Student: The site is a helical surface on the N-terminal domain of Penicillium azaphilone pigments biosynthesis cluster protein L, where greasy side chains lie beside both acids and bases. How can a nanobody cover the nonpolar parts while satisfying the charges?

The target is: MADPLSIAARVAGLLSLGIQVTQSLTEFYSSVKDQATDVFNIVRNLEDLLSIFRTLHVAIQERRSRPGEQELHQTVNTAVQNCKTIIKELQDECLKFQKGQTTGF

The starting nanobody is: QVKLEESGGGLVQAGRSLRLSCAASEHSFSIYKMGWFRQAPGKERESVAVIRSFSGRTSYADSVKGRFTISRDNAKKTLYLQMNSLKPEDTAVYYCAALDYFAARWNSWGQGTQVTVSS

Structure prediction before any mutation:
């Protein structure tokens, strides 16, 4: 169920999503006339998380599966899904702000 | 793979300054973690300075802190290293490098540019 290839693909998907969201926030921060310290701090924290996701991605790809690791694989899969949900919610909020700015209200 | 090309090396007197440039050919330059490395004859390649893609946070080797400054211009797809107060021990081939967020290690390198600091 939660085999190493499946987990590697899920971590890669999370990393890709995280990169996209961080890039969007960076562009938003660059376009705002008043520099928002909170947005800049979010970008910094996301960049740190991207480093963690990369390290996890590499480690999973290099690791041999061992007997008795199913609980570990499930734990990692659950954490990845939780992070993806949170980052996707952040992406959705960024899109709402961008749409509000383009409508002029 | 990002194609990288360094320039700006040369012979310079100790105490003077030099600026290295690294031109990148990749459209996605802005997402790469970038760095400068150097290798003196008979020594292993060492990290000199690193700059993160999004926040622009930097880190430096202790031996160059306060003297060297890394910066990047995403519009020009160019990485810079401003080297001030140069010392003879800074003599090395300097390499530009990029790290893809999917790679295990620095996976794109330039051919290098020689910096020679005379006393």
């Amino acid at each position: 169920m939660a085999d190493p290839l499946s987990i590697a693909a899920r971590v890669a998907g999370l990393l890709s999503l995280g990169i996209q969201v961080t890039q969007s926030l960076t562009e938003f921060y660059s376009s705002v006339k008043d520099q928002a310290t909170d947005v800049f701090n979010i970008v910094r924290n996301l960049e740190d998380l991207l480093s963690i996701f990369r390290t996890l991605h590499v480690a999973i790809q290099e690791r041999r599966s061992r007997p008795g690791e199913q609980e570990l694989h499930q734990t990692v899969n659950t954490a990845v899904q939780n992070c993806k949900t949170i980052i996707k919610e952040l992406q959705d909020e960024c899109l709402k702000f961008q749409k509000g700015q383009t409508t002029g209200f | 793979q990002v194609k990288l090309e360094e320039s700006g090396g040369g012979l310079v007197q100790a105490g003077r300054s030099l600026r290295l440039s690294c031109a990148a050919s990749e459209h996605s330059f802005s997402i790469y973690k970038m760095g400068w490395f150097r290798q003196a004859p008979g020594k292993e390649r060492e990290s000199v300075a690193v700059i993160r893609s999004f926040s622009g946070r930097t880190s430096y080797a202790d031996s160059v802190k306060g003297r060297f400054t890394i910066s990047r211009d995403n519009a020009k797809k160019t990485l810079y290293l401003q080297m001030n107060s140069l010392k003879p021990e800074d003599t090395a081939v300097y390499y530009c490098a990029a790290l893809d967020y999917f790679a295990a290690r620095w996976n794109s390198w330039g051919q290098g540019t020689q910096v020679t600091v005379s006393s």

Tutor: Its loops must match both shape and chemistry. All structures and binding changes here are predictions, not measurements. Numbering runs sequentially along each chain, without an antibody scheme.

Student: In the nanobody's CDR3, F102 rests against the target's A12, L15, S16 and H57. What does F102Y do?

Tutor: It is predicted to destabilize the complex severely, leaving no reliable binding mode. The added hydroxyl may be hard to accommodate in this partly nonpolar patch.

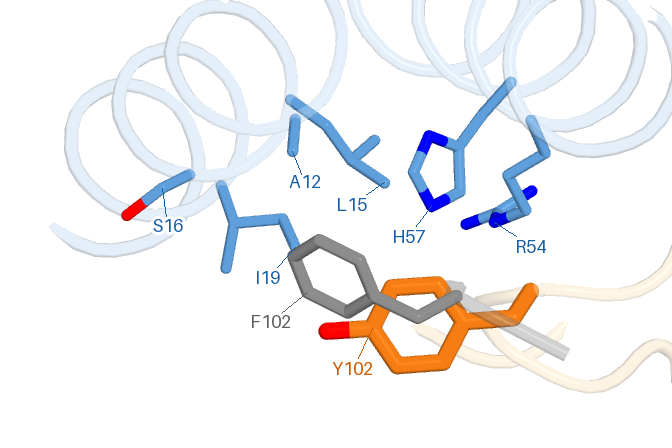
F102Y near target A12, L15, S16 and H57, with the old side chain gray, the new one orange and target residues blue. In every panel, a dashed line is a polar contact in that particular model; only those that persist from model to model count as bonds in the text.

Student: Its neighbor Y101 lies against target L15, I19, L50 and R54. How about Y101W?

Tutor: Predicted affinity decreases sharply, and the placement becomes uncertain. The larger indole may not fit where the tyrosine sits.

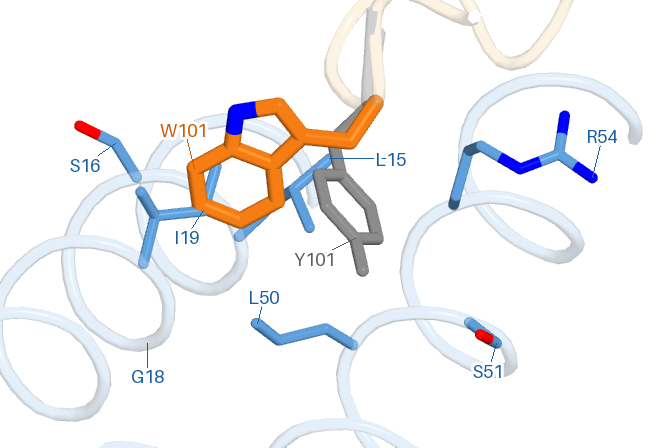
Y101W overlaid on the earlier pose, with target L15, I19, L50 and R54.

Student: A104, also in CDR3, contacts the target's V58. And A104G?

Tutor: The calculation strongly disfavors it and finds no convincing arrangement. Glycine removes the methyl group and loosens the backbone, and either could matter.

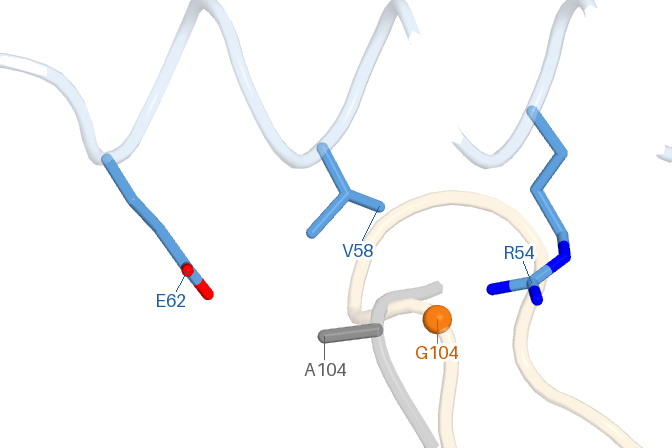
A104G overlaid on the earlier pose, with target R54, V58 and E62.

Student: CDR3's L99 only grazes target R54. What happens with L99R?

Tutor: This variant is expected to be a far weaker binder, with no dependable pose. Charge repulsion is conceivable, but so slight a contact explains little.

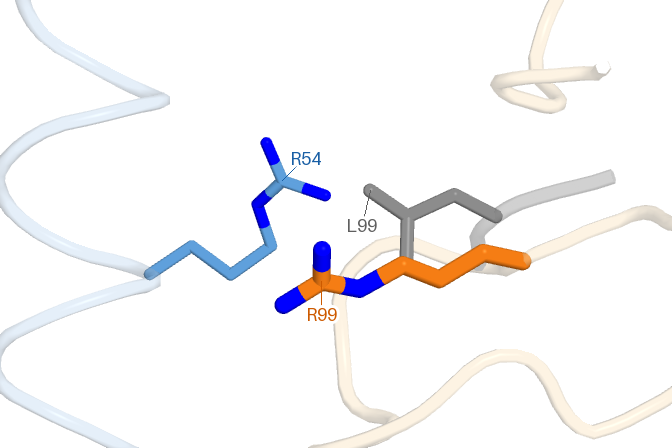
L99R beside target R54.

Student: In CDR2, the backbone of S53 hydrogen-bonds to target E47. What about S53G?

Tutor: Predicted affinity increases, and this becomes the current lead. G53 hardly touches E47, but in CDR1, F29 now meets target Q23, while Y32 hydrogen-bonds to S51 and leans on R54. The nanobody's R52 loses its packing against E47, and its F54 leaves L50. Glycine may let the loops settle differently.

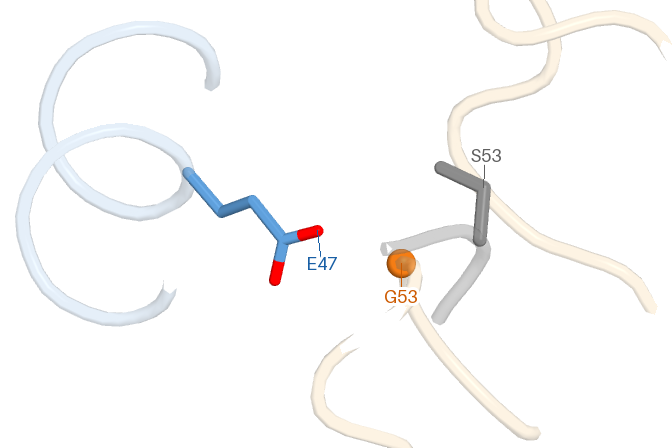
S53G beside target E47.

Student: In this lead, F102 also reaches target I19. How does F102Y fare here?

Tutor: It is expected to be a weaker binder. Tyrosine keeps L15, I19 and H57 but loses A12 and S16, again suggesting that the hydroxyl fits poorly.

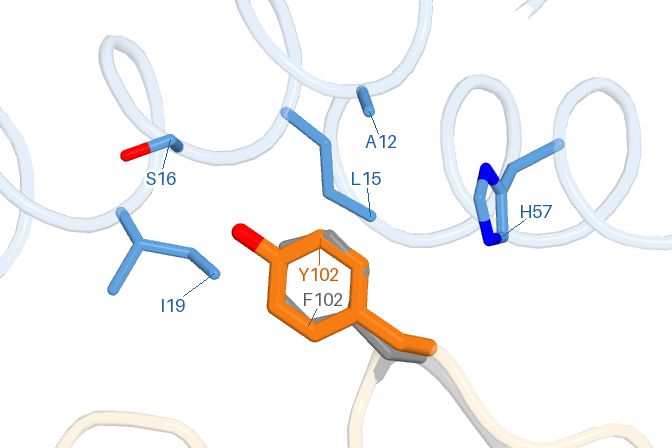
F102Y among target A12, L15, S16, I19 and H57.

Student: Y101 still covers target L15, I19, L50 and R54. What of Y101D?

Tutor: It is predicted to destabilize the complex greatly, with no trustworthy pose. Aspartate could in principle pair with R54, but cannot cover the nonpolar side chains. Taken with tryptophan, this suggests that ring size and coverage both matter.

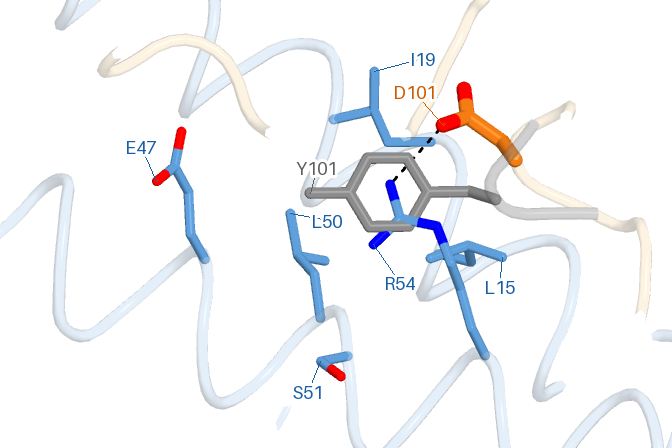
Y101D with target L15, I19, L50 and R54.

Student: L99 still just brushes target R54. What does L99R do in the current lead?

Tutor: Predicted affinity is essentially unchanged, so the lead stays. R99 sits near the like-charged R54. Elsewhere, R52 gains a salt bridge to target E47 and F54 trades T26 for L50, while S55 loses target F40 and F102 loses I19. These shifts may cancel, and arginine's cost evidently depends on the background.

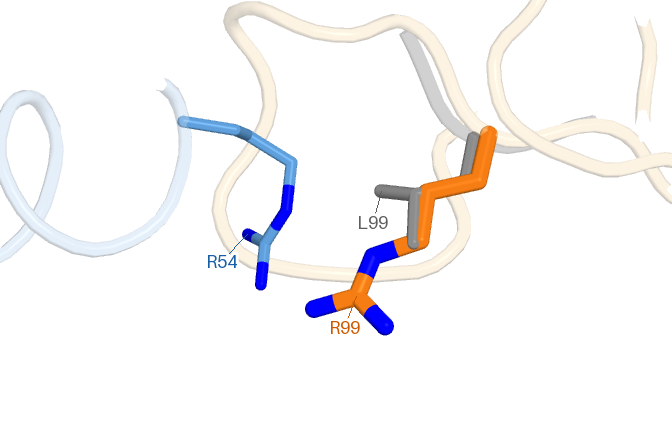
L99R with target R54.

Student: In CDR3, A103 hydrogen-bonds through its backbone to target R54. What about A103Y?

Tutor: It is heavily disfavored by the calculation, and no pose is credible. A bulky ring might disturb the loop, though the contacts do not show why.

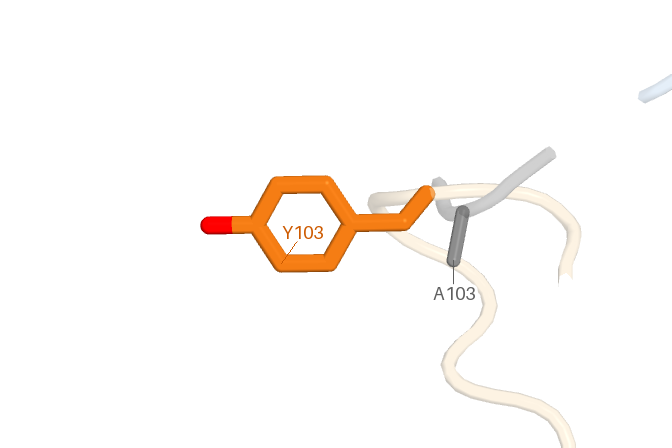
A103Y overlaid on the earlier pose, with no target residue close enough to draw.

Student: D100, in the same loop, makes only glancing contact with target R54. And D100T?

Tutor: Predicted affinity drops steeply, and the docking is unresolved. That contact hardly accounts for it; aspartate may support the loop's shape or offset nearby positive charge.

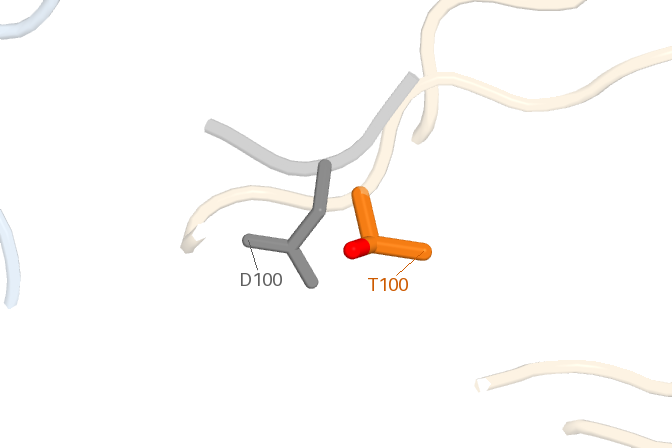
D100T overlaid on the earlier pose, with no target residue near enough to show.

Student: CDR1's F29 lies against target Q23 and T26. What does F29L do?

Tutor: It is predicted to stabilize the complex and joins S53G in the current lead. L29 only skims target I19. Meanwhile R52 packs against and forms a salt bridge with E47, F54 exchanges T26 for L50, and S55 leaves F40. The smaller residue may let CDR2 seat better, although similar shifts accompanied L99R without a gain.

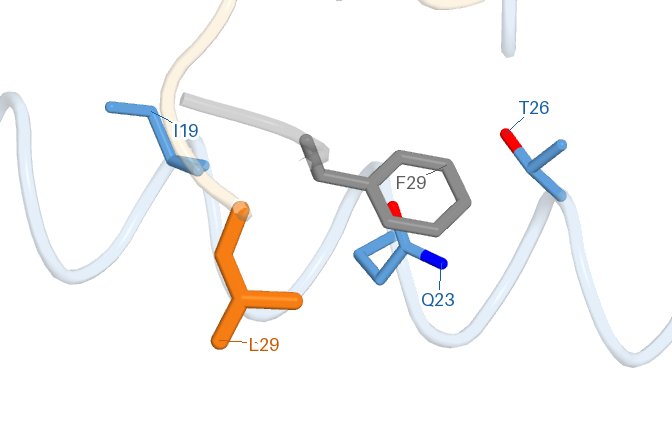
F29L near target I19, Q23 and T26.

Student: CDR2's F54 nestles among target T22, Q23, E47 and L50, with a backbone hydrogen bond to E47. How about F54H?

Tutor: A much weaker binder is expected, with no well-defined placement. The smaller, more polar histidine probably cannot replace the phenyl ring's packing.

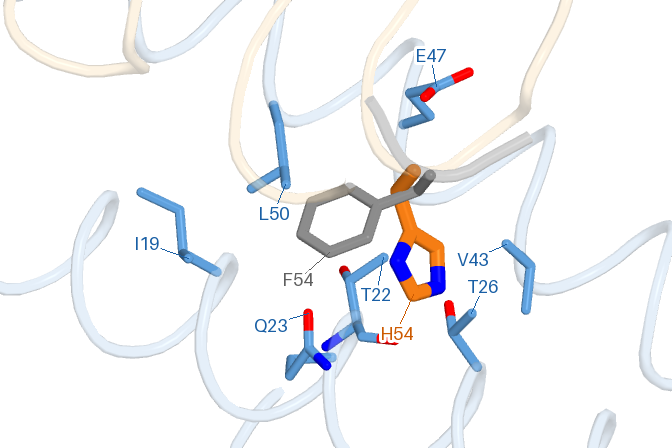
F54H overlaid on the earlier pose, with target T22, Q23, E47 and L50.

Student: R57 in CDR2 forms salt bridges with target E47 and D48, but sits near the positive R44. What about R57Y?

Tutor: Predicted affinity decreases. Tyrosine packs against F40 and R44 and hydrogen-bonds to R44, yet the lost salt bridges appear to be worth more.

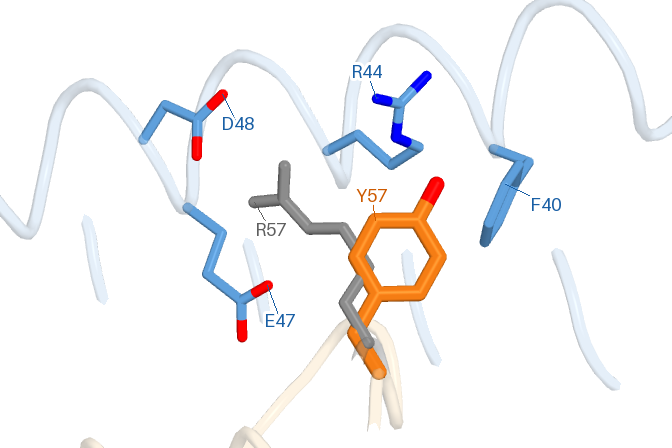
R57Y with target F40, R44, E47 and D48.

Student: F102 still touches target A12, L15, S16, I19 and H57. What happens with F102R?

Tutor: The calculation strongly disfavors it and cannot place it reliably. As with tyrosine, a polar group is probably unwelcome in this patch.

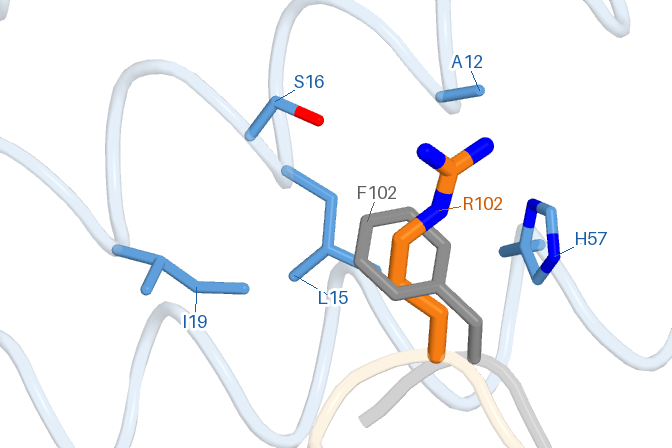
F102R overlaid on the earlier pose, with target A12, L15, S16, I19 and H57.

Student: G53 makes only faint contact with target E47. What does the reversal G53S do?

Tutor: Predicted affinity stays about level, and the lead keeps glycine. Serine also scarcely touches E47, and R52 loses its salt bridge there. Glycine's earlier advantage thus seems to fade once L29 is present.

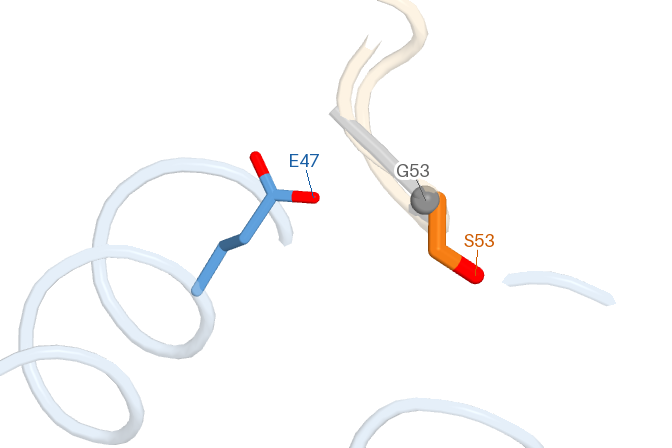
G53S next to target E47.

Student: CDR1's Y32 hydrogen-bonds to target S51 and packs against S51 and R54. And Y32R?

Tutor: It is predicted to destabilize the complex badly, leaving the pose in doubt. Losing the ring and bringing a positive charge toward R54 could both contribute.

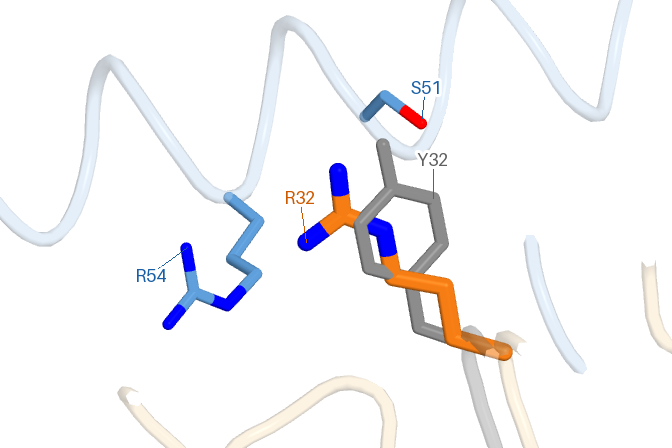
Y32R with target S51 and R54.

Student: A103 retains its backbone hydrogen bond to target R54. How does A103Y fare with L29 present?

Tutor: Predicted affinity again falls sharply. Y103 loses that bond and hardly reaches R54, and L99 no longer packs against R54 either. The ring plausibly displaces this stretch of CDR3.

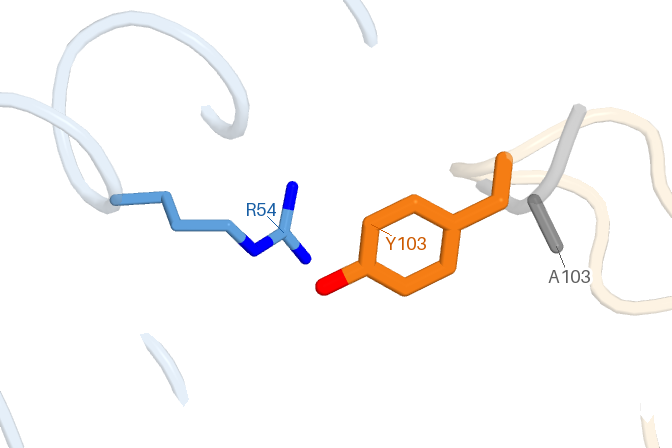
A103Y near target R54, with the old binder laid onto the new pose.

Student: Which design is best overall?

Tutor: The one carrying S53G and F29L. It is expected to be a far stronger binder than the start, though its modelled interface is only moderately confident.

Its sequence is: QVKLEESGGGLVQAGRSLRLSCAASEHSLSIYKMGWFRQAPGKERESVAVIRGFSGRTSYADSVKGRFTISRDNAKKTLYLQMNSLKPEDTAVYYCAALDYFAARWNSWGQGTQVTVSS

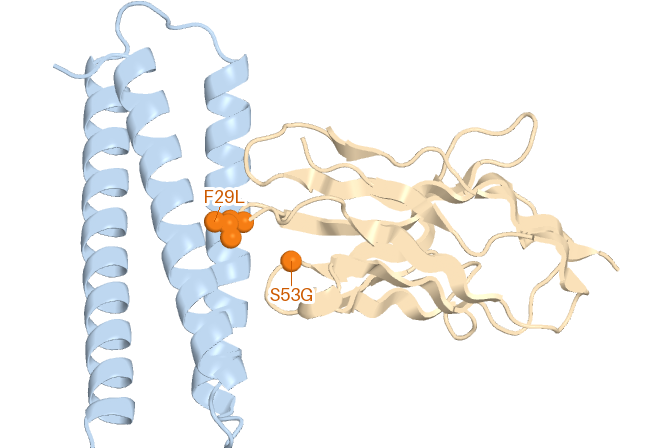
The final complex, target pale blue and nanobody pale orange, with the side chains changed by S53G and F29L as orange spheres.

Student: So what does this target want from a binder?

Tutor: The predictions favor aromatic rings of the right size: F102 on the target's A12, L15, S16, I19 and H57, Y101 on its L15, I19, L50 and R54, and F54 around its T22, Q23 and L50. The acidic E47 and D48 suit the nanobody's R52 and R57, with F54's backbone and S55 adding hydrogen bonds to E47. Y32 engages target S51 and R54, while the small A103 and A104 offer their backbones to R54 and A104 covers V58.

The calculations also favor keeping D100 and choosing leucine over phenylalanine at 29, where glycine and serine at 53 then perform alike. They argue against added polarity at 54 or 102, tryptophan or aspartate at 101, bulk at 103, glycine at 104, and giving up the charge at 57. Arginine near target R54, at nanobody position 32 or 99, brings no predicted benefit and can be very costly.